Binding-site substitutions in a nanobody against the bacterial protein KhpA

KhpA is a small RNA-binding protein found in bacteria. The binder was a nanobody, a single antibody domain that reaches its target mainly through three loops, CDR1 to CDR3. All structures and binding effects described here were computed, not measured in a laboratory. Each round compared one variant with the parent, the best design so far. Residues are numbered sequentially along each chain shown.

Target, KhpA: MSDVLELISYIVVNLVDHPEAVQIQKLERDGEEVYRLSVHADDLGQVIGKGGQTARAVRALLQAVGAKRNRYYGFEIAEENQ
Starting nanobody: QVQLQESGGGLVQAGGSLRLSCAASGHTYSIKLMGWFRQAPGKEREFVGAILVIIGRTSYADSVKDRFTISRDNAKNTVYLEMNNLKPEDTAVYYCAAQLGFGRYGNFRERPDYWGQGTQVTVSS

Folding the sequences together gives this model.
Amino acid sequence: MSDVLELISYIVVNLVDHPEAVQIQKLERDGEEVYRLSVHADDLGQVIGKGGQTARAVRALLQAVGAKRNRYYGFEIAEENQ
Amino acid sequence: QVQLQESGGGLVQAGGSLRLSCAASGHTYSIKLMGWFRQAPGKEREFVGAILVIIGRTSYADSVKDRFTISRDNAKNTVYLEMNNLKPEDTAVYYCAAQLGFGRYGNFRERPDYWGQGTQVTVSS
């Protein structure tokens, strides 16, 4: 299992009301790892946060982890109708 | 591998209570979620509720909210479903399920990693 996936999952399941609907997919785009989060629609606001603050915090953490490892870790949130 | 064994099913009168148990064995320290589904004859299997193994938070389907409670005993890798104020429409085979992660084949609600064999609950009027 990916330790980055585990890190994201632990954060997310502590933010959402429907942890049973959480899925995190590891994708590769041009040699970069991107983690795509799916959550229950009612939980989108919680994982994005006011003004996107929560999503940016997750990205900042992944950037710090990546810098220590000389890697880039992307993060995106799947939204319906997008 | 993980094995799940349910117990505690049976016949109960409407308005009554029943407690199901699910014992997990095998590679259990990697389990992230455990929970319950049910399947009535001729119907699709439906989600009943789940517990996050580490932090103990629970989530329930609307149809059983306030009547069913999930708890667990970490020392025994056992999850319980306490069913109160049972109704004939709660009659089903109840399945324990487990998930090791959040990104294998789907989310827990749609496609958990492991299933138990099921235990019959029959609620008579």

The site on KhpA combined a helical face (E6, S9, V13), the loop and helix start that follow it (V16 to A21), and the edge of a strand (Q23, I24). Nonpolar V13, P19 and V22 lay among acidic E6, D17 and E20. In the starting model, the binder's CDR2 covered V13 and P19 through L52, while R57 paired with D17. CDR3 placed F102 against S9, V13 and V22, and ran F108 and R109 along E20. K32 in CDR1 formed a salt bridge with E6.

The first round combined L52E in CDR2 with F108N in CDR3. L52 had packed against the target's V13 and P19; F108 had packed on E20 and bonded to it backbone to backbone. Predicted binding was far weaker, and the parent was kept. The model gave no dependable placement for the variant, so no new contacts can be read from it. A charged glutamate probably suited the nonpolar V13 and P19 poorly, but the two mutations were not separated.

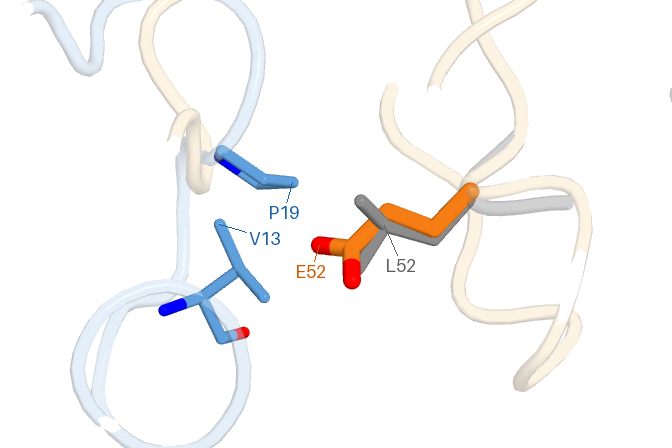
Close-up of L52E laid onto the earlier design's pose, with the old side chain in gray, the new one in orange and the target's V13 and P19 in blue. Only one of the repeated predictions is pictured each time, with dashes for its possible hydrogen bonds; the text goes by what most predictions agree on, which may be fewer bonds.

The next round made the milder change L52V at the same CDR2 position, facing V13 and P19. Predicted affinity increased greatly, and V52 was carried into the new parent. V52 still packed on both target residues, and the neighboring I55 now reached V13 as well. The smaller side chain may have let CDR2 settle closer while staying nonpolar.

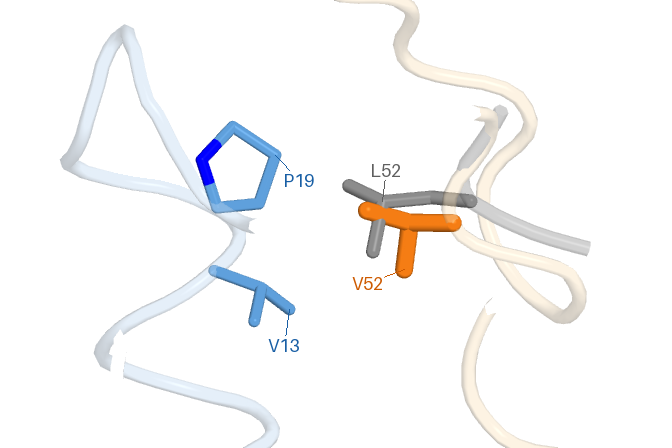
Close-up of L52V beside V13 and P19 of the target.

S59Y followed, also in CDR2. In the parent, the S59 side chain hydrogen-bonded to the backbone of D17 and to E20, and it touched P19. The mutation made predicted binding far weaker, so S59 stayed. The variant's pose was too uncertain to interpret. Tyrosine keeps a hydroxyl group, so its much greater bulk is the likelier problem.

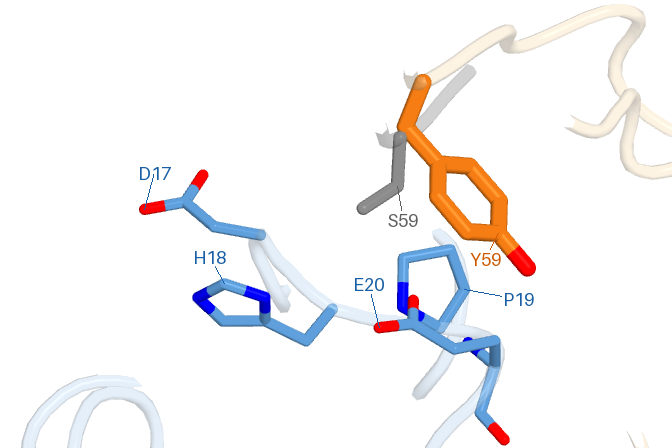
Close-up of S59Y with D17, H18, P19 and E20 of the target.

Attention then moved to CDR3 with F102L. The F102 ring packed on S9, V13 and V22 of the target, and its backbone paired with that of I24. Predicted affinity fell sharply, and the parent was unchanged. No reliable pose emerged for L102. Since leucine is also nonpolar, the loss suggests that the flat aromatic ring itself mattered.

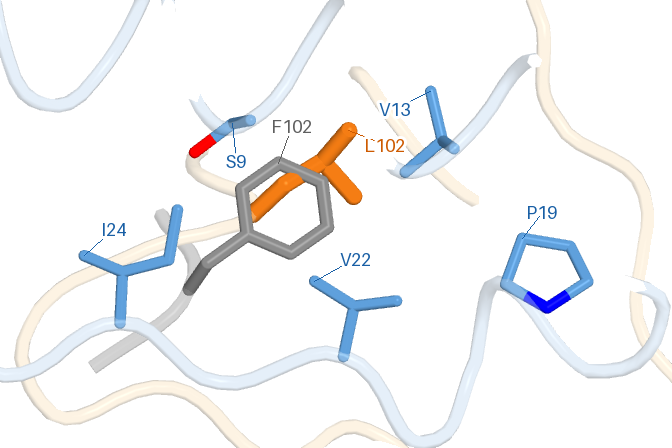
Close-up of F102L with S9, V13, P19, V22 and I24 of the target.

F102G and Y105N were then introduced together. F102 filled the role just described, whereas Y105 made only slight contact with the target's Q23. Predicted binding was again far weaker, and neither mutation was retained. The model could not place the variant with confidence. Glycine has no side chain to cover the nonpolar patch, which probably contributed, though the share due to Y105N is unknown.

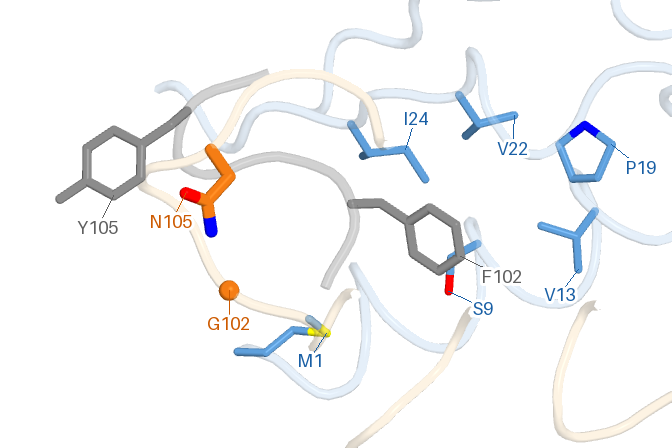
Close-up of F102G and Y105N laid onto the earlier design's pose, with M1, S9, V13, P19, V22 and I24 of the target.

G101V altered the residue just before F102. G101 had no lasting contact with the target. Predicted binding was weaker, and G101 was kept. V101 made no lasting contact either, but contacts disappeared elsewhere: I55 with Y10, S59 with P19, and the N107 side chain with the backbone of A21. Valine is bulkier and less flexible than glycine, so it may have disturbed the loop indirectly.

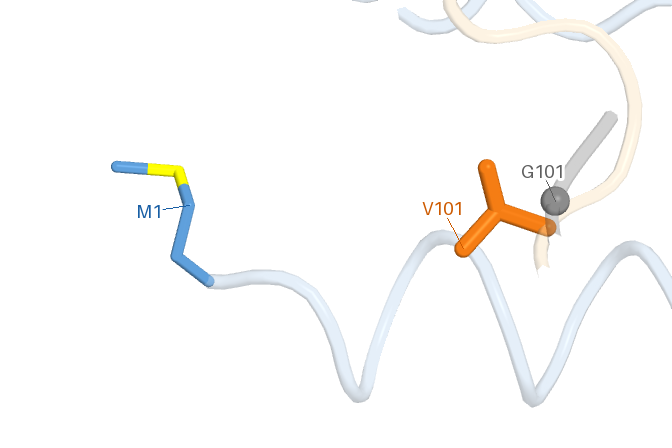
Close-up of G101V with M1 of the target.

F108R returned to the CDR3 residue that packed on E20 and paired with its backbone. Predicted affinity decreased, and F108 remained. R108 found no stable partner on the target, despite its charge being opposite to that of E20. R104 gained contact with Q23 and a backbone pairing with I24, but the K32 salt bridge to E6 and the N107 contacts with A21 were lost. Replacing a nonpolar ring with a long charged chain seems to have cost the loop its hold at E20.

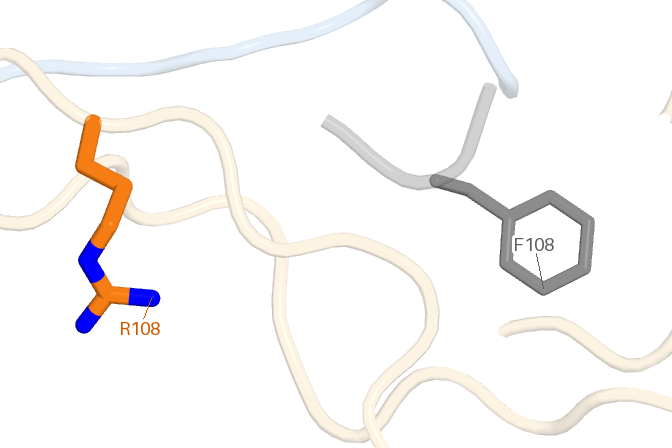
Close-up of F108R with the old binder laid onto the new pose, where no target residue is close enough to be drawn.

S59F was next paired with Y105F. S59 still bonded to D17 and E20 and touched P19; Y105 still only grazed Q23. Predicted binding was far weaker, and both mutations were dropped. Once more the pose was unreliable. Phenylalanine is large and cannot hydrogen-bond through its side chain, a plausible handicap at position 59, but the effect of Y105F was not isolated.

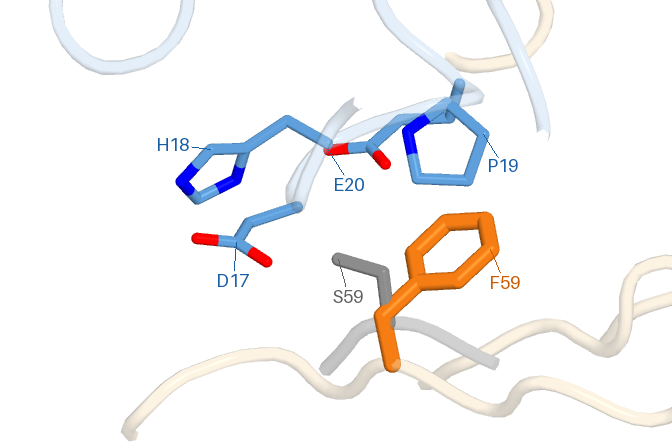
Close-up of S59F with D17, H18, P19 and E20 of the target.

R57K exchanged one positively charged CDR2 residue for another. The R57 side chain had bonded to the backbone of V13 and V16 and formed a salt bridge with D17. Predicted binding was stronger, and K57 joined V52 in the parent. K57 gave up the salt bridge but bonded to the backbone of V13, N14 and V16 and packed on P19. Lysine's slimmer end group may have fitted this stretch of backbone more easily.

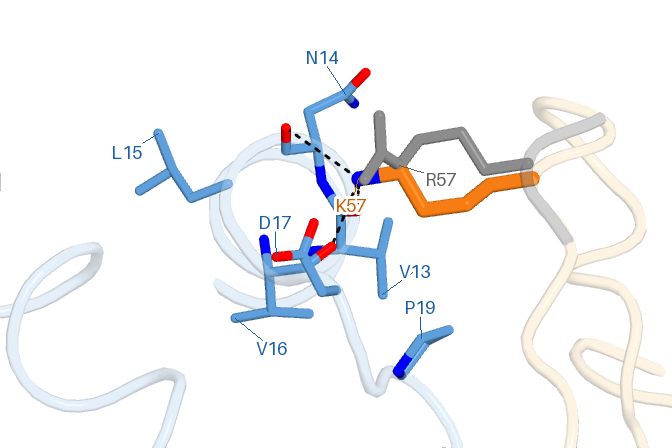
Close-up of R57K with V13, N14, L15, V16, D17 and P19 of the target.

I54L concerned a CDR2 residue that packed on the target's Y10. Predicted affinity was essentially unchanged, and I54 was kept. L54 packed on Y10 in the same way, as might be expected from two nonpolar side chains of equal size.

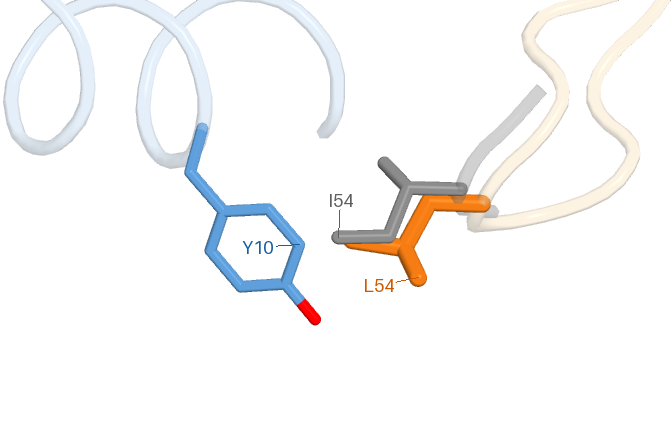
Close-up of I54L with Y10 of the target.

F102V and G103S came as a pair. In the current parent, F102 also packed on I24, and the backbone of G103 bonded to Q23. Predicted binding was far weaker, and the parent stood. V102 kept only S9, S103 touched L5, and both V52 and I55 lost V13. Valine is probably too small to replace the phenylalanine ring, although G103S could also have contributed.

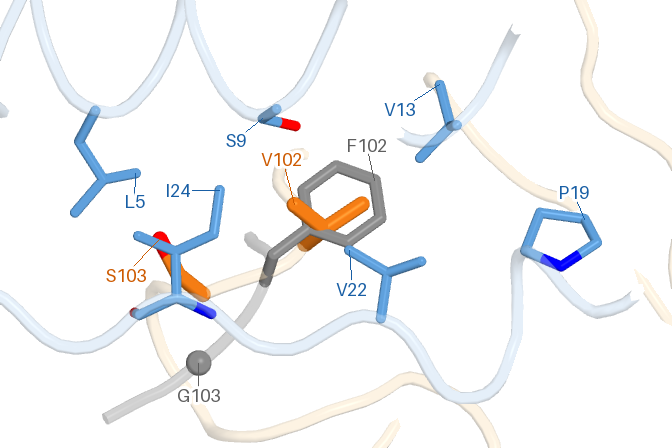
Close-up of F102V and G103S with L5, S9, V13, P19, V22 and I24 of the target.

K57T tested a short, uncharged residue where K57 bonded to the backbone of V13, N14 and V16 and packed on P19. Predicted affinity dropped greatly, and K57 was retained. T57 only brushed V16 and D17. I55 lost Y10 and V13, and S59 lost its bond to D17, while K32 gained contact with Y10. Threonine was probably too short to reach the backbone groups that lysine had engaged.

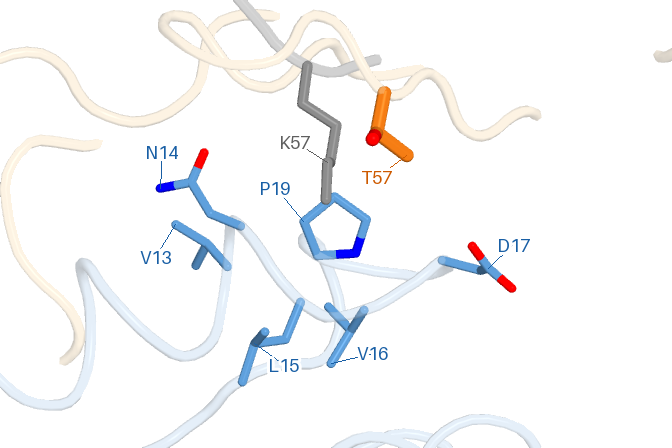
Close-up of K57T with V13, N14, L15, V16, D17 and P19 of the target.

K57R was then combined with Y105L. K57 held the contacts just listed, and Y105 made slight contact with Q23. Predicted binding was weaker, and neither mutation was carried forward. R57 recovered the salt bridge with D17 but lost N14 and P19; the backbone bond to Q23 passed from G103 to L105. Reverting to arginine would be expected to weaken predicted binding, since R57K had strengthened it, but any part played by Y105L remains open.

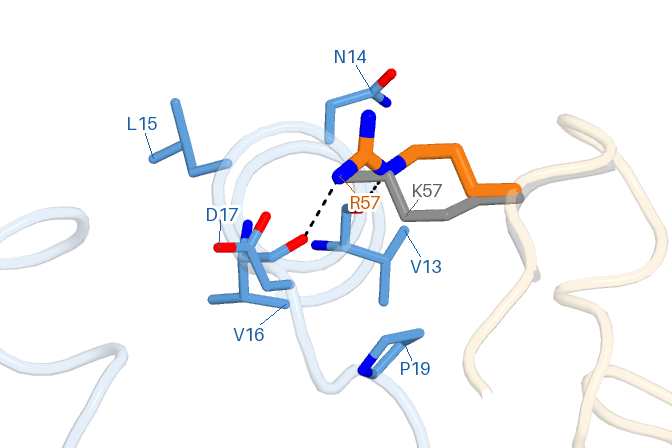
Close-up of K57R with V13, N14, L15, V16, D17 and P19 of the target.

G106F placed a large ring in CDR3 where G106 had only skimmed Q23. Predicted affinity decreased, and G106 stayed. The whole pose shifted: F106 packed on L5, S9, V13, V22 and I24, largely the patch that F102 had covered, while I55 lost Y10 and V13. The new nonpolar ring may have competed with F102 for the same surface.

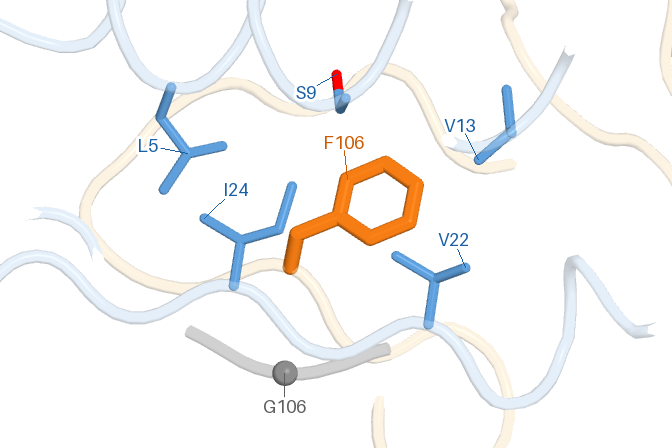
Close-up of G106F with the old binder laid onto the new pose, showing L5, S9, V13, V22 and I24 of the target.

V52I was introduced with G103S. V52 packed on V13 and P19, and the G103 backbone bonded to Q23. Predicted binding was far weaker, and the parent was again kept. I52 held P19 but not V13, S103 made only passing contact with Q23 and I24, and K57 and S59 each lost a backbone bond. Isoleucine's extra bulk may have fitted poorly, but the pair leaves the cause unresolved.

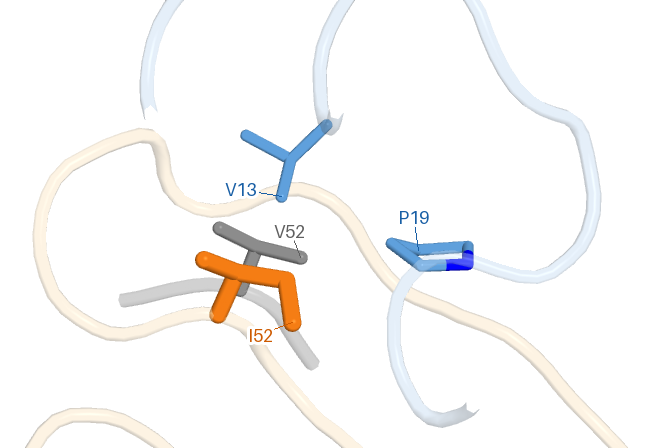
Close-up of V52I with V13 and P19 of the target.

F102Y added a hydroxyl group to the ring that packed on S9, V13, V22 and I24. Predicted binding was much the same, so F102 was kept. Y102 reproduced every one of those contacts, including the backbone pairing with I24. Keeping the aromatic ring probably explains why the change was tolerated.

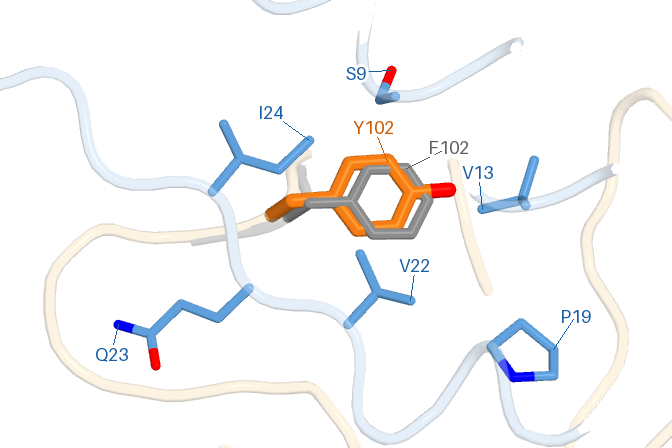
Close-up of F102Y with S9, V13, P19, V22, Q23 and I24 of the target.

G103L and G106Y were tested together, replacing the glycine whose backbone bonded to Q23 and the one that hardly touched that residue. Predicted affinity increased, and both mutations entered the parent. L103 packed on L5, Q25 and K26, while Y106 still made little contact. R104 gained Q23 and a backbone pairing with I24, and Y105 took up a backbone bond to Q23; N107 lost its bond to the A21 backbone. The added nonpolar surface of L103 is a likely source of the gain, but G106Y was never tested alone.

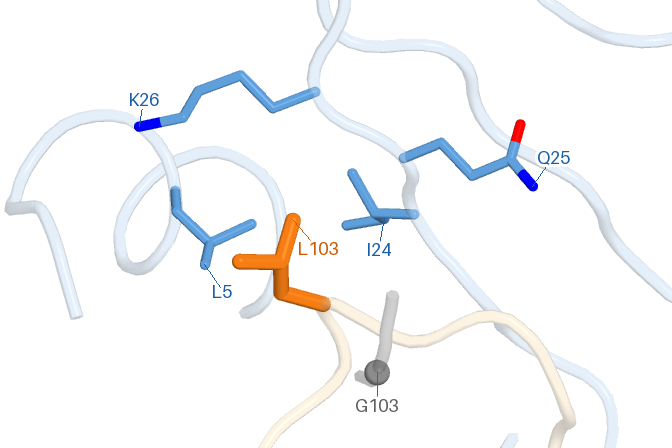
Close-up of G103L with L5, I24, Q25 and K26 of the target.

This last parent was the best design overall. It carried L52V, R57K, G103L and G106Y, and its predicted binding was far stronger than that of the starting nanobody.

Final nanobody: QVQLQESGGGLVQAGGSLRLSCAASGHTYSIKLMGWFRQAPGKEREFVGAIVVIIGKTSYADSVKDRFTISRDNAKNTVYLEMNNLKPEDTAVYYCAAQLGFLRYYNFRERPDYWGQGTQVTVSS

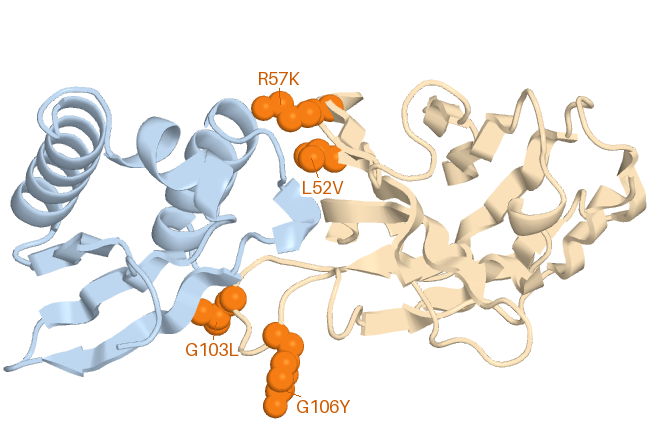
The whole final complex, with the target in pale blue, the binder in pale orange and the side chains that differ from the start as orange spheres.

Taken together, the predictions favor a binder that places an aromatic ring at position 102, against S9, V13, V22 and I24 of KhpA. Phenylalanine and tyrosine served about equally there, and leucine did not. At position 52, facing V13 and P19, they favor compact, nonpolar valine over leucine; glutamate and isoleucine fared badly only in combination with other changes. Position 57 calls for a long, positively charged side chain that reaches the backbone around V13 to V16, with lysine preferred to arginine and threonine too short. Position 59 favors small, polar serine near D17 and E20, and large aromatic residues are best avoided.

In CDR3, a nonpolar ring at 108 beside E20 was preferred to arginine, and glycine at 101 to valine. Leucine at 103 looks promising over L5, Q25 and K26, though its benefit was seen only alongside Y106. At 106, phenylalanine displaced the pose while tyrosine was accepted in that pairing, so bulk there calls for caution. Position 54 tolerated either isoleucine or leucine against Y10. Changes at 105 were never tested alone, and the modelled salt bridge between K32 and E6 was never probed directly, so both remain open questions.